# Antibody changes at the surface of a DUF952 protein

The target is a DUF952 domain-containing protein from Actinomycetes.

Target sequence: MIYHLAEPADWEQAHDSGAYDSSTRGIRLEQQGFIHACKDHDQLKRVAQTIYADKPQLLLLTMDEEKLEAAGLEVRYEPGDSRDPNSEVFPHIYGGAIPLDLIECERYQA

Starting antibody Fv, numbered sequentially along each chain: VH: EVQLQESGPSLVKPSQTLSLTCSVTGVSITSGVWNWIRKFPGNKFEYMGYITVNGHPQYNPSLKSRISFTRDTSKNQFYLKLNSVTTEDTATYYCAINLLDIWGAGTTVTVSS VL: DVVMTQSPVSLPVSLGDQASISCRSSQSVLDYLGNNELHWFLQKPGQSPKLLIYKAHNRASGVPDRFSGSGSGTDFTFKISRVEAEDLGVYFCFQGLFEDATFGGGTKLEIK

Folding the sequences together gives this model.
């Protein structure tokens, strides 16, 4: 399982289009080239505390890597800053927007 | 000491393909992230993109339709190919490592009939 | 596209003056690791750019402590506490967060 923090507005937009295409806060898939994810709850908590500290309402998106791969998406474990080979490794989701039926959504409990 | 040097033609005709080489010494090309940047007349930089440590290129969207990056690990070289050039591609071209911490000397390319 | 706006365009100084350069991005450059992907370079005539400050606050190796960077999100400042002759040239900010990574327009630091 891999995880993603979503703002409610981005999740609502994904329902209108049928697929989720936010990479991180304020950054779309088309701007980044992939969707950022977290390998575990420890990474997830740090992301929440660093770039979402001012957001009281977040959604936790949970995805199964095997189901993503079966749908033609690719999960790569890469340096979180692609230009810094020494940065912490995170899962990145390539191949396009994520169909909503591959995503389990719940409120994020900080 | 890590050193980078760009090489290639100084003059290219419109509609042709520009090919540049970045030669690297002091580090293996597979251990770094390699970038191409250009500086236009008038002091304006444009970031062109990079290739990851795993060999995956990422391109500036404005260039994506006509640009490609490759590398040759046996020669320790990183390459730029830019198709269908116009006079607006006249610039000094630089390669750089990682967060742009070390740059090559640059090579000036003029696109002219 | 992310627009990087530097001010001033030209900064005339006397040697020993403090210098301050502003860089504003049209979108936040804070990445999900908590780093501001905002970097500062100096290019002297006939030379390649030299990295001075990376990730908004960090001095690159060999860069004197009279150079500093500050800011977060969209608003960033580069400072020289006491300008020396070797500091003259054009300063650029750069955001490296997005695929369309973008340089500012430059600030020429020059003697009055």
């Amino acid at each position: 399982m891999i995880y993603h923090l979503a703002e409610p507005a981005d999740w609502e937009q994904a329902h209108d289009s049928g697929a989720y295409d936010s990479s991180t806060r304020g950054i779309r898939l088309e701007q980044q080239g992939f969707i950022h994810a977290c390998k575990d709850h420890d990474q997830l908590k740090r992301v929440a505390q660093t770039i979402y500290a001012d957001k009281p309402q977040l959604l936790l998106l949970t995805m199964d890597e095997e189901k993503l791969e079966a749908a033609g998406l690719e999960v790569r474990y890469e340096p979180g800053d692609s230009r810094d080979p020494n940065s912490e490794v995170f899962p990145h989701i390539y191949g396009g927007a994520i169909p909503l039926d591959l995503i389990e959504c719940e409120r994020y409990q900080a | 000491e890590v050193q980078l040097q760009e090489s290639g033609p100084s003059l290219v005709k419109p509609s042709q393909t520009l090919s540049l080489t970045c030669s690297v010494t002091g580090v293996s090309i597979t251990s770094g992230v390699w970038n191409w940047i250009r500086k236009f007349p008038g002091n304006k930089f444009e970031y062109m993109g990079y290739i990851t440590v795993n060999g995956h290129p990422q391109y500036n969207p404005s260039l994506k339709s006509r640009i490609s990056f490759t590398r040759d690990t046996s020669k320790n070289q990183f390459y730029l190919k830019l198709n269908s050039v116009t006079t607006e591609d006249t610039a000094t071209y630089y390669c750089a490592i990682n967060l742009l911490d070390i740059w090559g000397a640059g090579t000036t390319v003029t696109v002219s009939s | 596209d992310v627009v990087m706006t530097q001010s001033p365009v030209s900064l005339p100084v006397s040697l020993g003056d403090q210098a301050s350069i502003s860089c504003r991005s049209s979108q936040s450059v804070l990445d999900y690791l908590g780093n501001n992907e905002l970097h500062w370079f100096l290019q002297k005539p006939g030379q390649s750019p030299k990295l001075l400050i990376y990730k908004a606050h960090n001095r690159a190796s060999g860069v004197p402590d009279r150079f500093s960077g500050s800011g977060s999100g969209t608003d960033f400042t580069f400072k020289i506490s006491r300008v020396e002759a070797e500091d003259l040239g054009v300063y650029f900010c750069f955001q490296g967060l997005f695929e369309d990574a973008t340089f500012g327009g430059g600030t020429k630091l020059e003697i009055k």

All structures and binding effects described here are computed predictions rather than measurements.

## Around target R83 and H36

In silico, the affinity of the heavy-chain Y50->E / light-chain Y32->T mutant falls far below that of the starting design, our first reference. Heavy-chain Y50 originally rests against target S82 and R83. Light-chain Y32 lies among target T24, H36, G80 and F90 and hydrogen-bonds to H36 and H92. The mutant has no reliable pose, and losing either ring could be responsible.

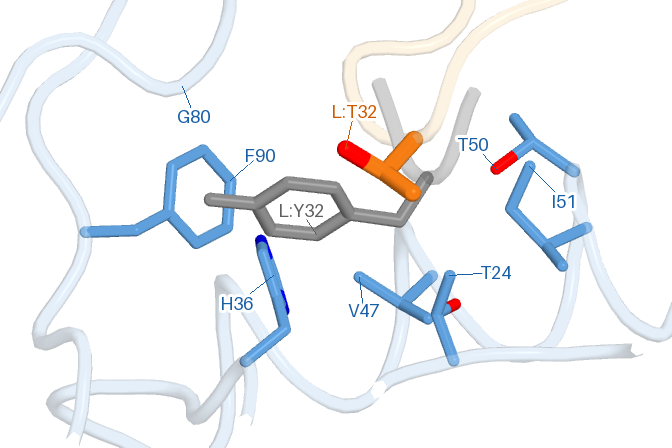
Light-chain Y32->T near target T24, H36 and F90, with the old side chain gray, the new one orange and target residues blue. Each close-up shows one of several predicted models, with close polar atoms joined by dashes; only those that persist from model to model count as bonds in the text.

With heavy-chain L99->N / light-chain L30->K, the predicted association seems to hold, and the reference is kept. Heavy-chain N99 retains the leucine's contact with target R83 and adds hydrogen bonds to D81 and the R83 backbone. Light-chain K30 gives up packing with target I51 and only grazes I27, while light-chain Y32 loses target G80 and H92. Gains and losses may cancel.

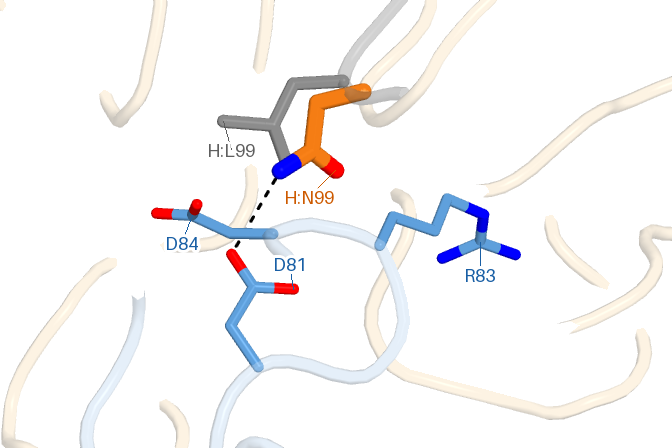
Heavy-chain L99->N beside target D81, R83 and D84.

Given heavy-chain Y50->K / light-chain G34->K, predicted affinity drops sharply. No dependable pose emerges. One lysine replaces the ring beside target R83, where positive charges could repel; the other adds bulk where glycine just brushes target T50 and I51.

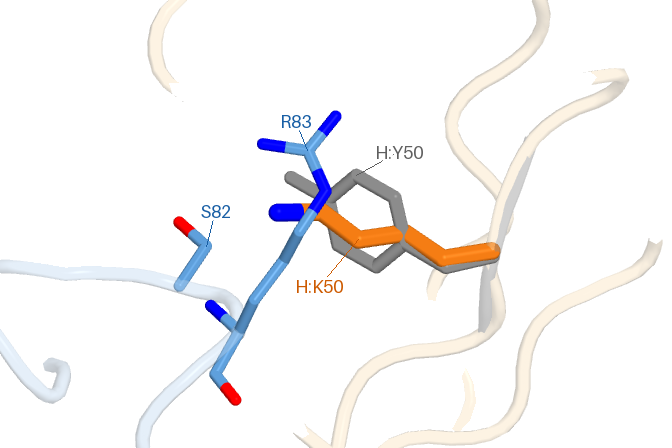
Heavy-chain Y50->K, overlaid on the reference pose, with target S82 and R83.

In modelled binding, the heavy-chain V33->E / Y50->F mutant is severely impaired. Both original side chains contact target R83, and the mutant's placement is uncertain. Glutamate might pair with arginine, but burying it can be costly, and phenylalanine lacks the tyrosine hydroxyl. The two effects cannot be separated.

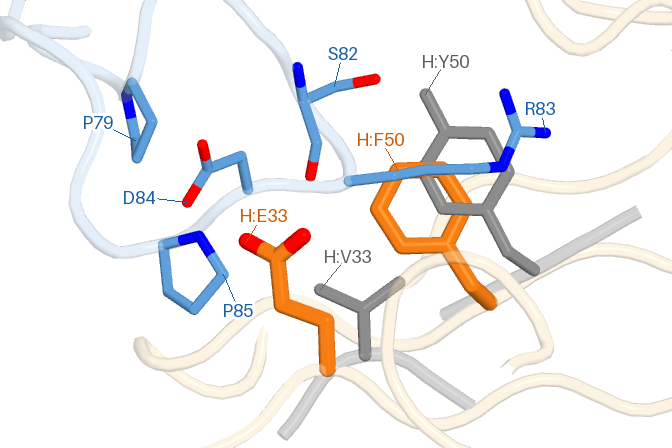
Heavy-chain V33->E / Y50->F around target S82, R83 and P85.

## The light-chain loops and neighboring heavy-chain sites

The light-chain Y32->I / E99->I mutant is expected to bind more tightly than the reference. Light-chain I32 gives up the tyrosine's hydrogen bonds but contacts target H36, V47 and F90, a largely nonpolar patch that plausibly suits it. Light-chain I99 keeps the backbone hydrogen bond to target Q31, which needs no glutamate side chain. This pair becomes the new reference.

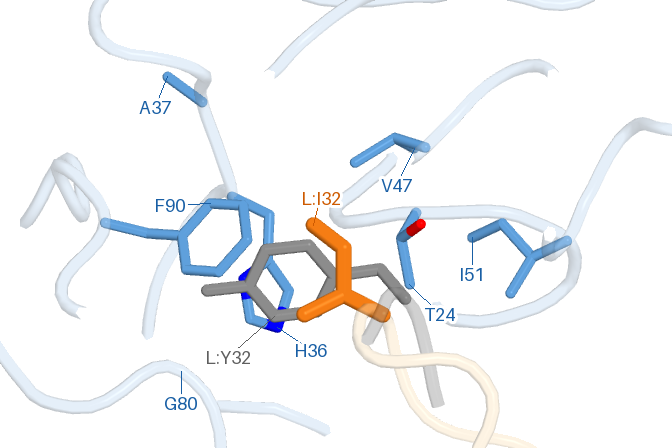
Light-chain Y32->I among target H36, V47 and F90.

Heavy-chain N98->P / light-chain F98->L is a large predicted loss for binding. In the reference, heavy-chain N98 meets target P85, and light-chain F98 covers target I27 and Q31. The mutant cannot be placed with confidence. Proline may distort CDR-H3, although this pair alone cannot clear the leucine.

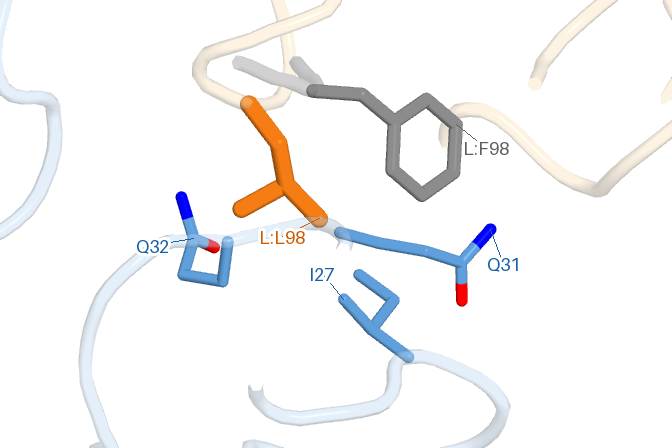
Light-chain F98->L, overlaid on the reference pose, with target I27, Q31 and Q32.

Computed affinity declines steeply for the light-chain L30->A / G34->R mutant. Light-chain R34 hydrogen-bonds to the target T50 backbone, but A30 cannot reach target I51 as leucine does. Light-chain Q27 also loses its bond to the target G26 backbone. The new contacts apparently fail to offset lost packing or an altered CDR-L1 shape.

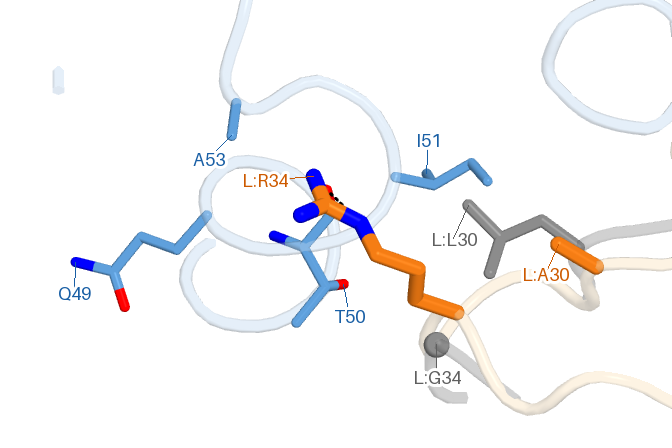
Light-chain L30->A / G34->R near target T50 and I51.

With heavy-chain H56->D / light-chain L33->N, the modelled association seems to deteriorate. Heavy-chain H56 lies against target R76, whereas aspartate ends up near the like charge of target E78. Light-chain N33 exchanges leucine's packing against target F90 for glancing contacts. Both repulsion and poorer nonpolar contact could contribute.

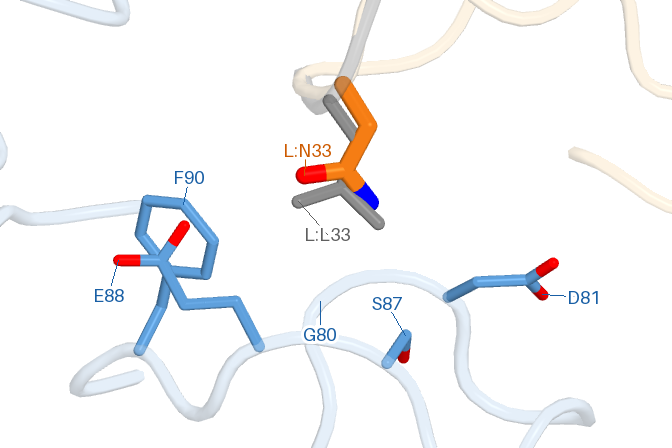
Light-chain L33->N near target G80, D81, S87 and F90.

After light-chain I32->L / L33->F, affinity is predicted to decrease greatly. Light-chain L32 loses target F90 and reaches I51, while light-chain F33 spreads across target G80, D81, S87, E88 and F90. Elsewhere, light-chain L30 and L97 lose target I51 and I27, respectively. The broader local contact may come at the price of displacing neighbors.

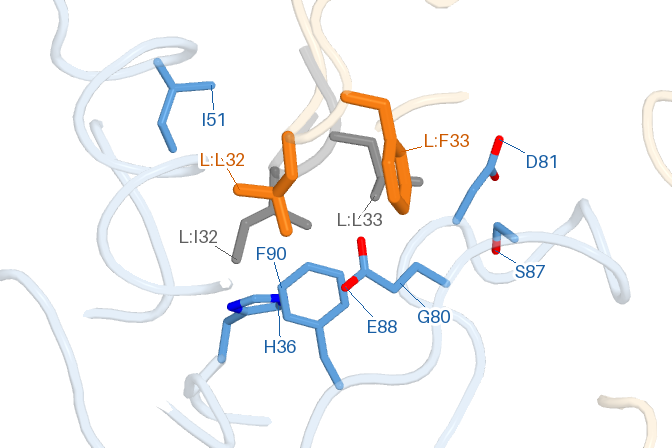
Light-chain I32->L / L33->F near target H36, I51, E88 and F90.

As for binding, the light-chain D31->E / L33->Y mutant is predicted to be badly impaired. Light-chain E31 leaves the like charge of target D81 but scarcely meets I51. Light-chain Y33 contacts target G80, E88 and F90, while light-chain Q27 loses its bond to target G26. These contacts explain little, though a second poor result with a ring at light-chain 33 suggests limited room.

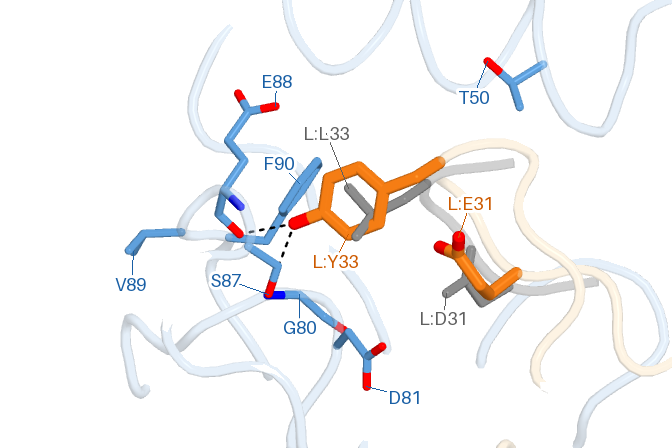
Light-chain D31->E / L33->Y near target D81, E88 and F90.

## Target D81, R83 and the Q31 patch

The light-chain E37->Q / F98->L mutant should, by prediction, bind more tightly than the reference. Light-chain E37 sits near the like charge of target D81; neutral glutamine hydrogen-bonds to it instead, a plausible source of the gain. Light-chain L98 preserves contact with target I27 and Q31, so proline now looks the likelier cause of the earlier loss. Heavy-chain N35 and Q58 gain hydrogen bonds to target R83 and Y94, respectively, although heavy-chain Y50 and L99 lose packing with R83. Both changes enter the reference.

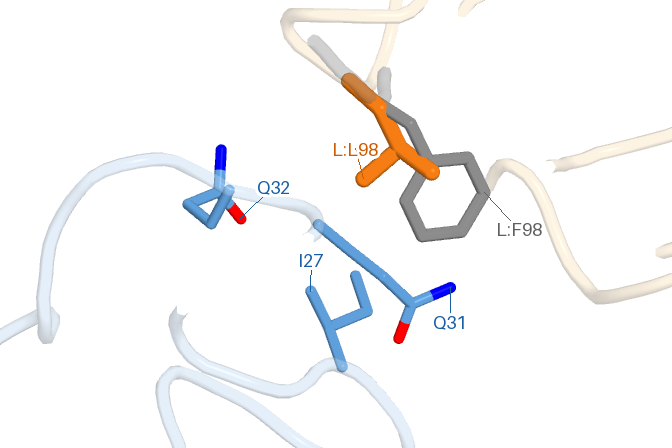
Light-chain F98->L beside target I27, Q31 and Q32.

Heavy-chain N35->W / N98->H is computed to be a major loss for binding. The asparagines supply a hydrogen bond to target R83 and contact with target P85, respectively. Larger rings may crowd this target loop, but without a trustworthy pose that remains an inference.

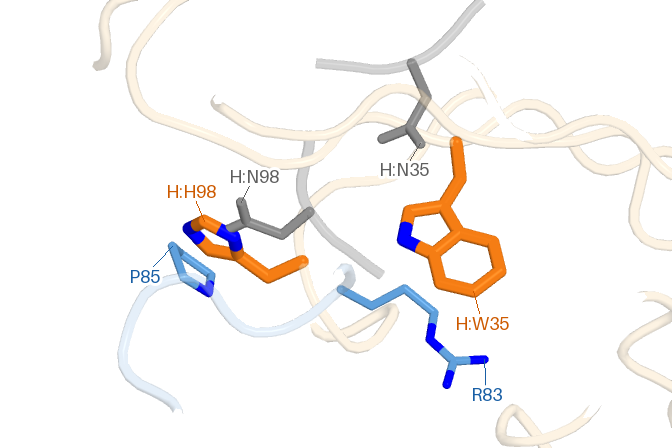
Heavy-chain N35->W / N98->H with target R83 and P85.

In silico, the light-chain D31->E / L98->F mutant's affinity declines relative to the reference. Light-chain E31 again trades proximity to target D81 for a faint contact with I51. The restored light-chain F98 leaves target I27 and Q31 and only skims R83, and light-chain I32 loses target F90. Leucine may fit this background better, but the accompanying glutamate prevents a firm assignment.

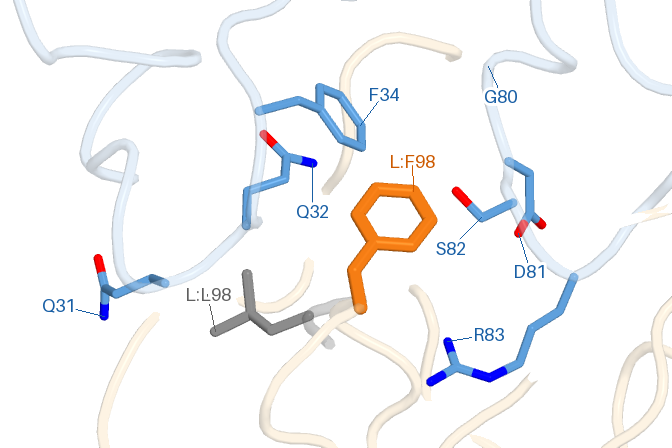
Light-chain L98->F with target Q31, Q32 and R83.

With light-chain I32->K / I99->W, the predicted association seems to deteriorate greatly. Light-chain K32 hydrogen-bonds to target H36 but loses T24 and F90. Light-chain W99 extends from target Q32 across I27 and Q31. Meanwhile, heavy-chain N35 loses its bond to target R83, and light-chain L30 loses target I51. Buried charge or added bulk may be shifting the interface.

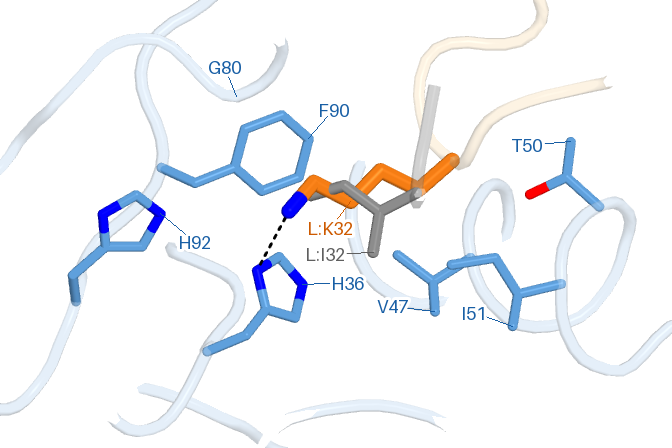
Light-chain I32->K among target H36, I51, G80 and F90.

Following heavy-chain Q58->V / L99->T, modelled affinity will probably increase. Heavy-chain V58 gives up the hydrogen bond to target Y94, and heavy-chain T99 has only slight contact with target R83 in place of a backbone bond. However, heavy-chain Y50 regains packing with R83, heavy-chain V53 reaches target P79, and light-chain I99 packs against target Q31. The smaller side chains may let their neighbors settle more closely. This mutant becomes the reference.

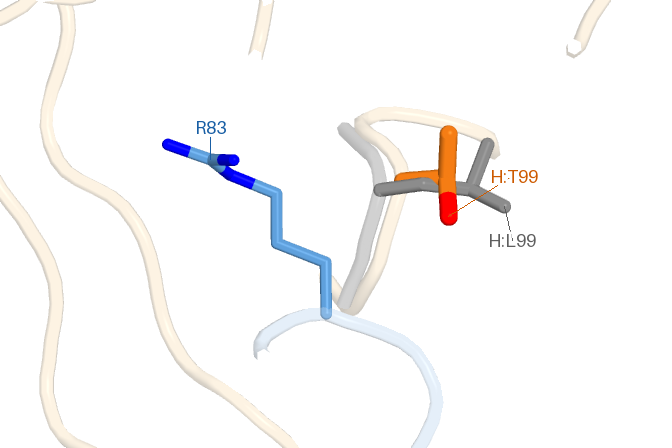
Heavy-chain L99->T beside target R83.

Predicted binding is essentially unchanged in the light-chain I32->R / I99->L mutant, so the reference stays. Light-chain R32 keeps contact with target H36 and V47, loses T24, G80 and F90, and hydrogen-bonds to H36 and the A37 backbone. Light-chain L99 retains the backbone bond to target Q31 and adds contact with G33, while heavy-chain Y50 loses packing with target R83. Positive charge at light-chain 32 thus appears tolerable, perhaps when it finds enough hydrogen-bond partners.

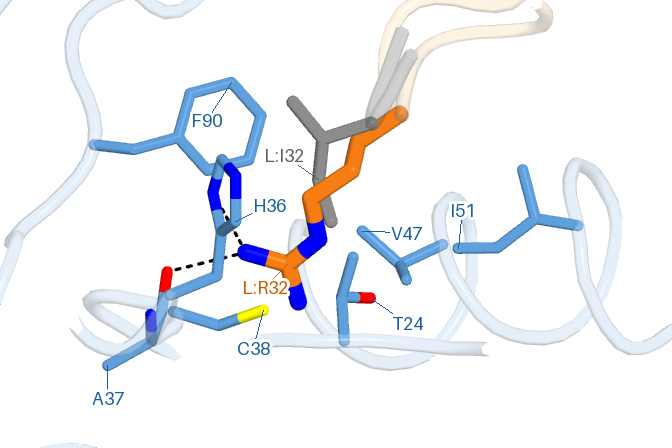
Light-chain I32->R among target H36, A37, V47 and F90.

## What the target wants from a binder

The best design carries heavy-chain Q58->V / L99->T and light-chain Y32->I / E37->Q / F98->L / E99->I. It is predicted to bind far better than the start, with a confidently modelled interface.

Final sequence: VH: EVQLQESGPSLVKPSQTLSLTCSVTGVSITSGVWNWIRKFPGNKFEYMGYITVNGHPVYNPSLKSRISFTRDTSKNQFYLKLNSVTTEDTATYYCAINTLDIWGAGTTVTVSS VL: DVVMTQSPVSLPVSLGDQASISCRSSQSVLDILGNNQLHWFLQKPGQSPKLLIYKAHNRASGVPDRFSGSGSGTDFTFKISRVEAEDLGVYFCFQGLLIDATFGGGTKLEIK

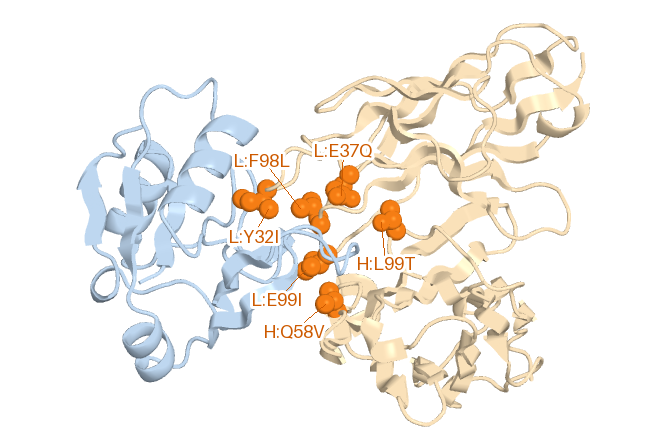
The final complex, with the target pale blue, the binder pale orange and side chains that differ from the start as orange spheres.

The predictions favor enclosing target R83 with heavy-chain V33, Y47 and Y50, with hydrogen bonds from heavy-chain N35 and Y47 and the light-chain G96 backbone. Target D81 suits a neutral hydrogen-bond donor at light-chain 37 and a salt bridge from light-chain K55. Medium aliphatic side chains at light-chain 30, 32 and 33 cover target I51, V47, H36 and F90, although arginine can serve at light-chain 32. Similar side chains at light-chain 97 to 99 fit target I27, Q31 and Q32, alongside a backbone bond to Q31. Compact residues are favored at heavy-chain 58 and 99.

Because every change comes paired, the cautions are provisional. The predictions discourage replacing heavy-chain Y50, N35 or N98, putting an acid at heavy-chain 56 near target E78, lengthening light-chain D31, and placing rings or asparagine at light-chain 33 or long basic side chains at light-chain 34. They favor side chains that fit without disturbing their neighbors over those that merely touch more of the target.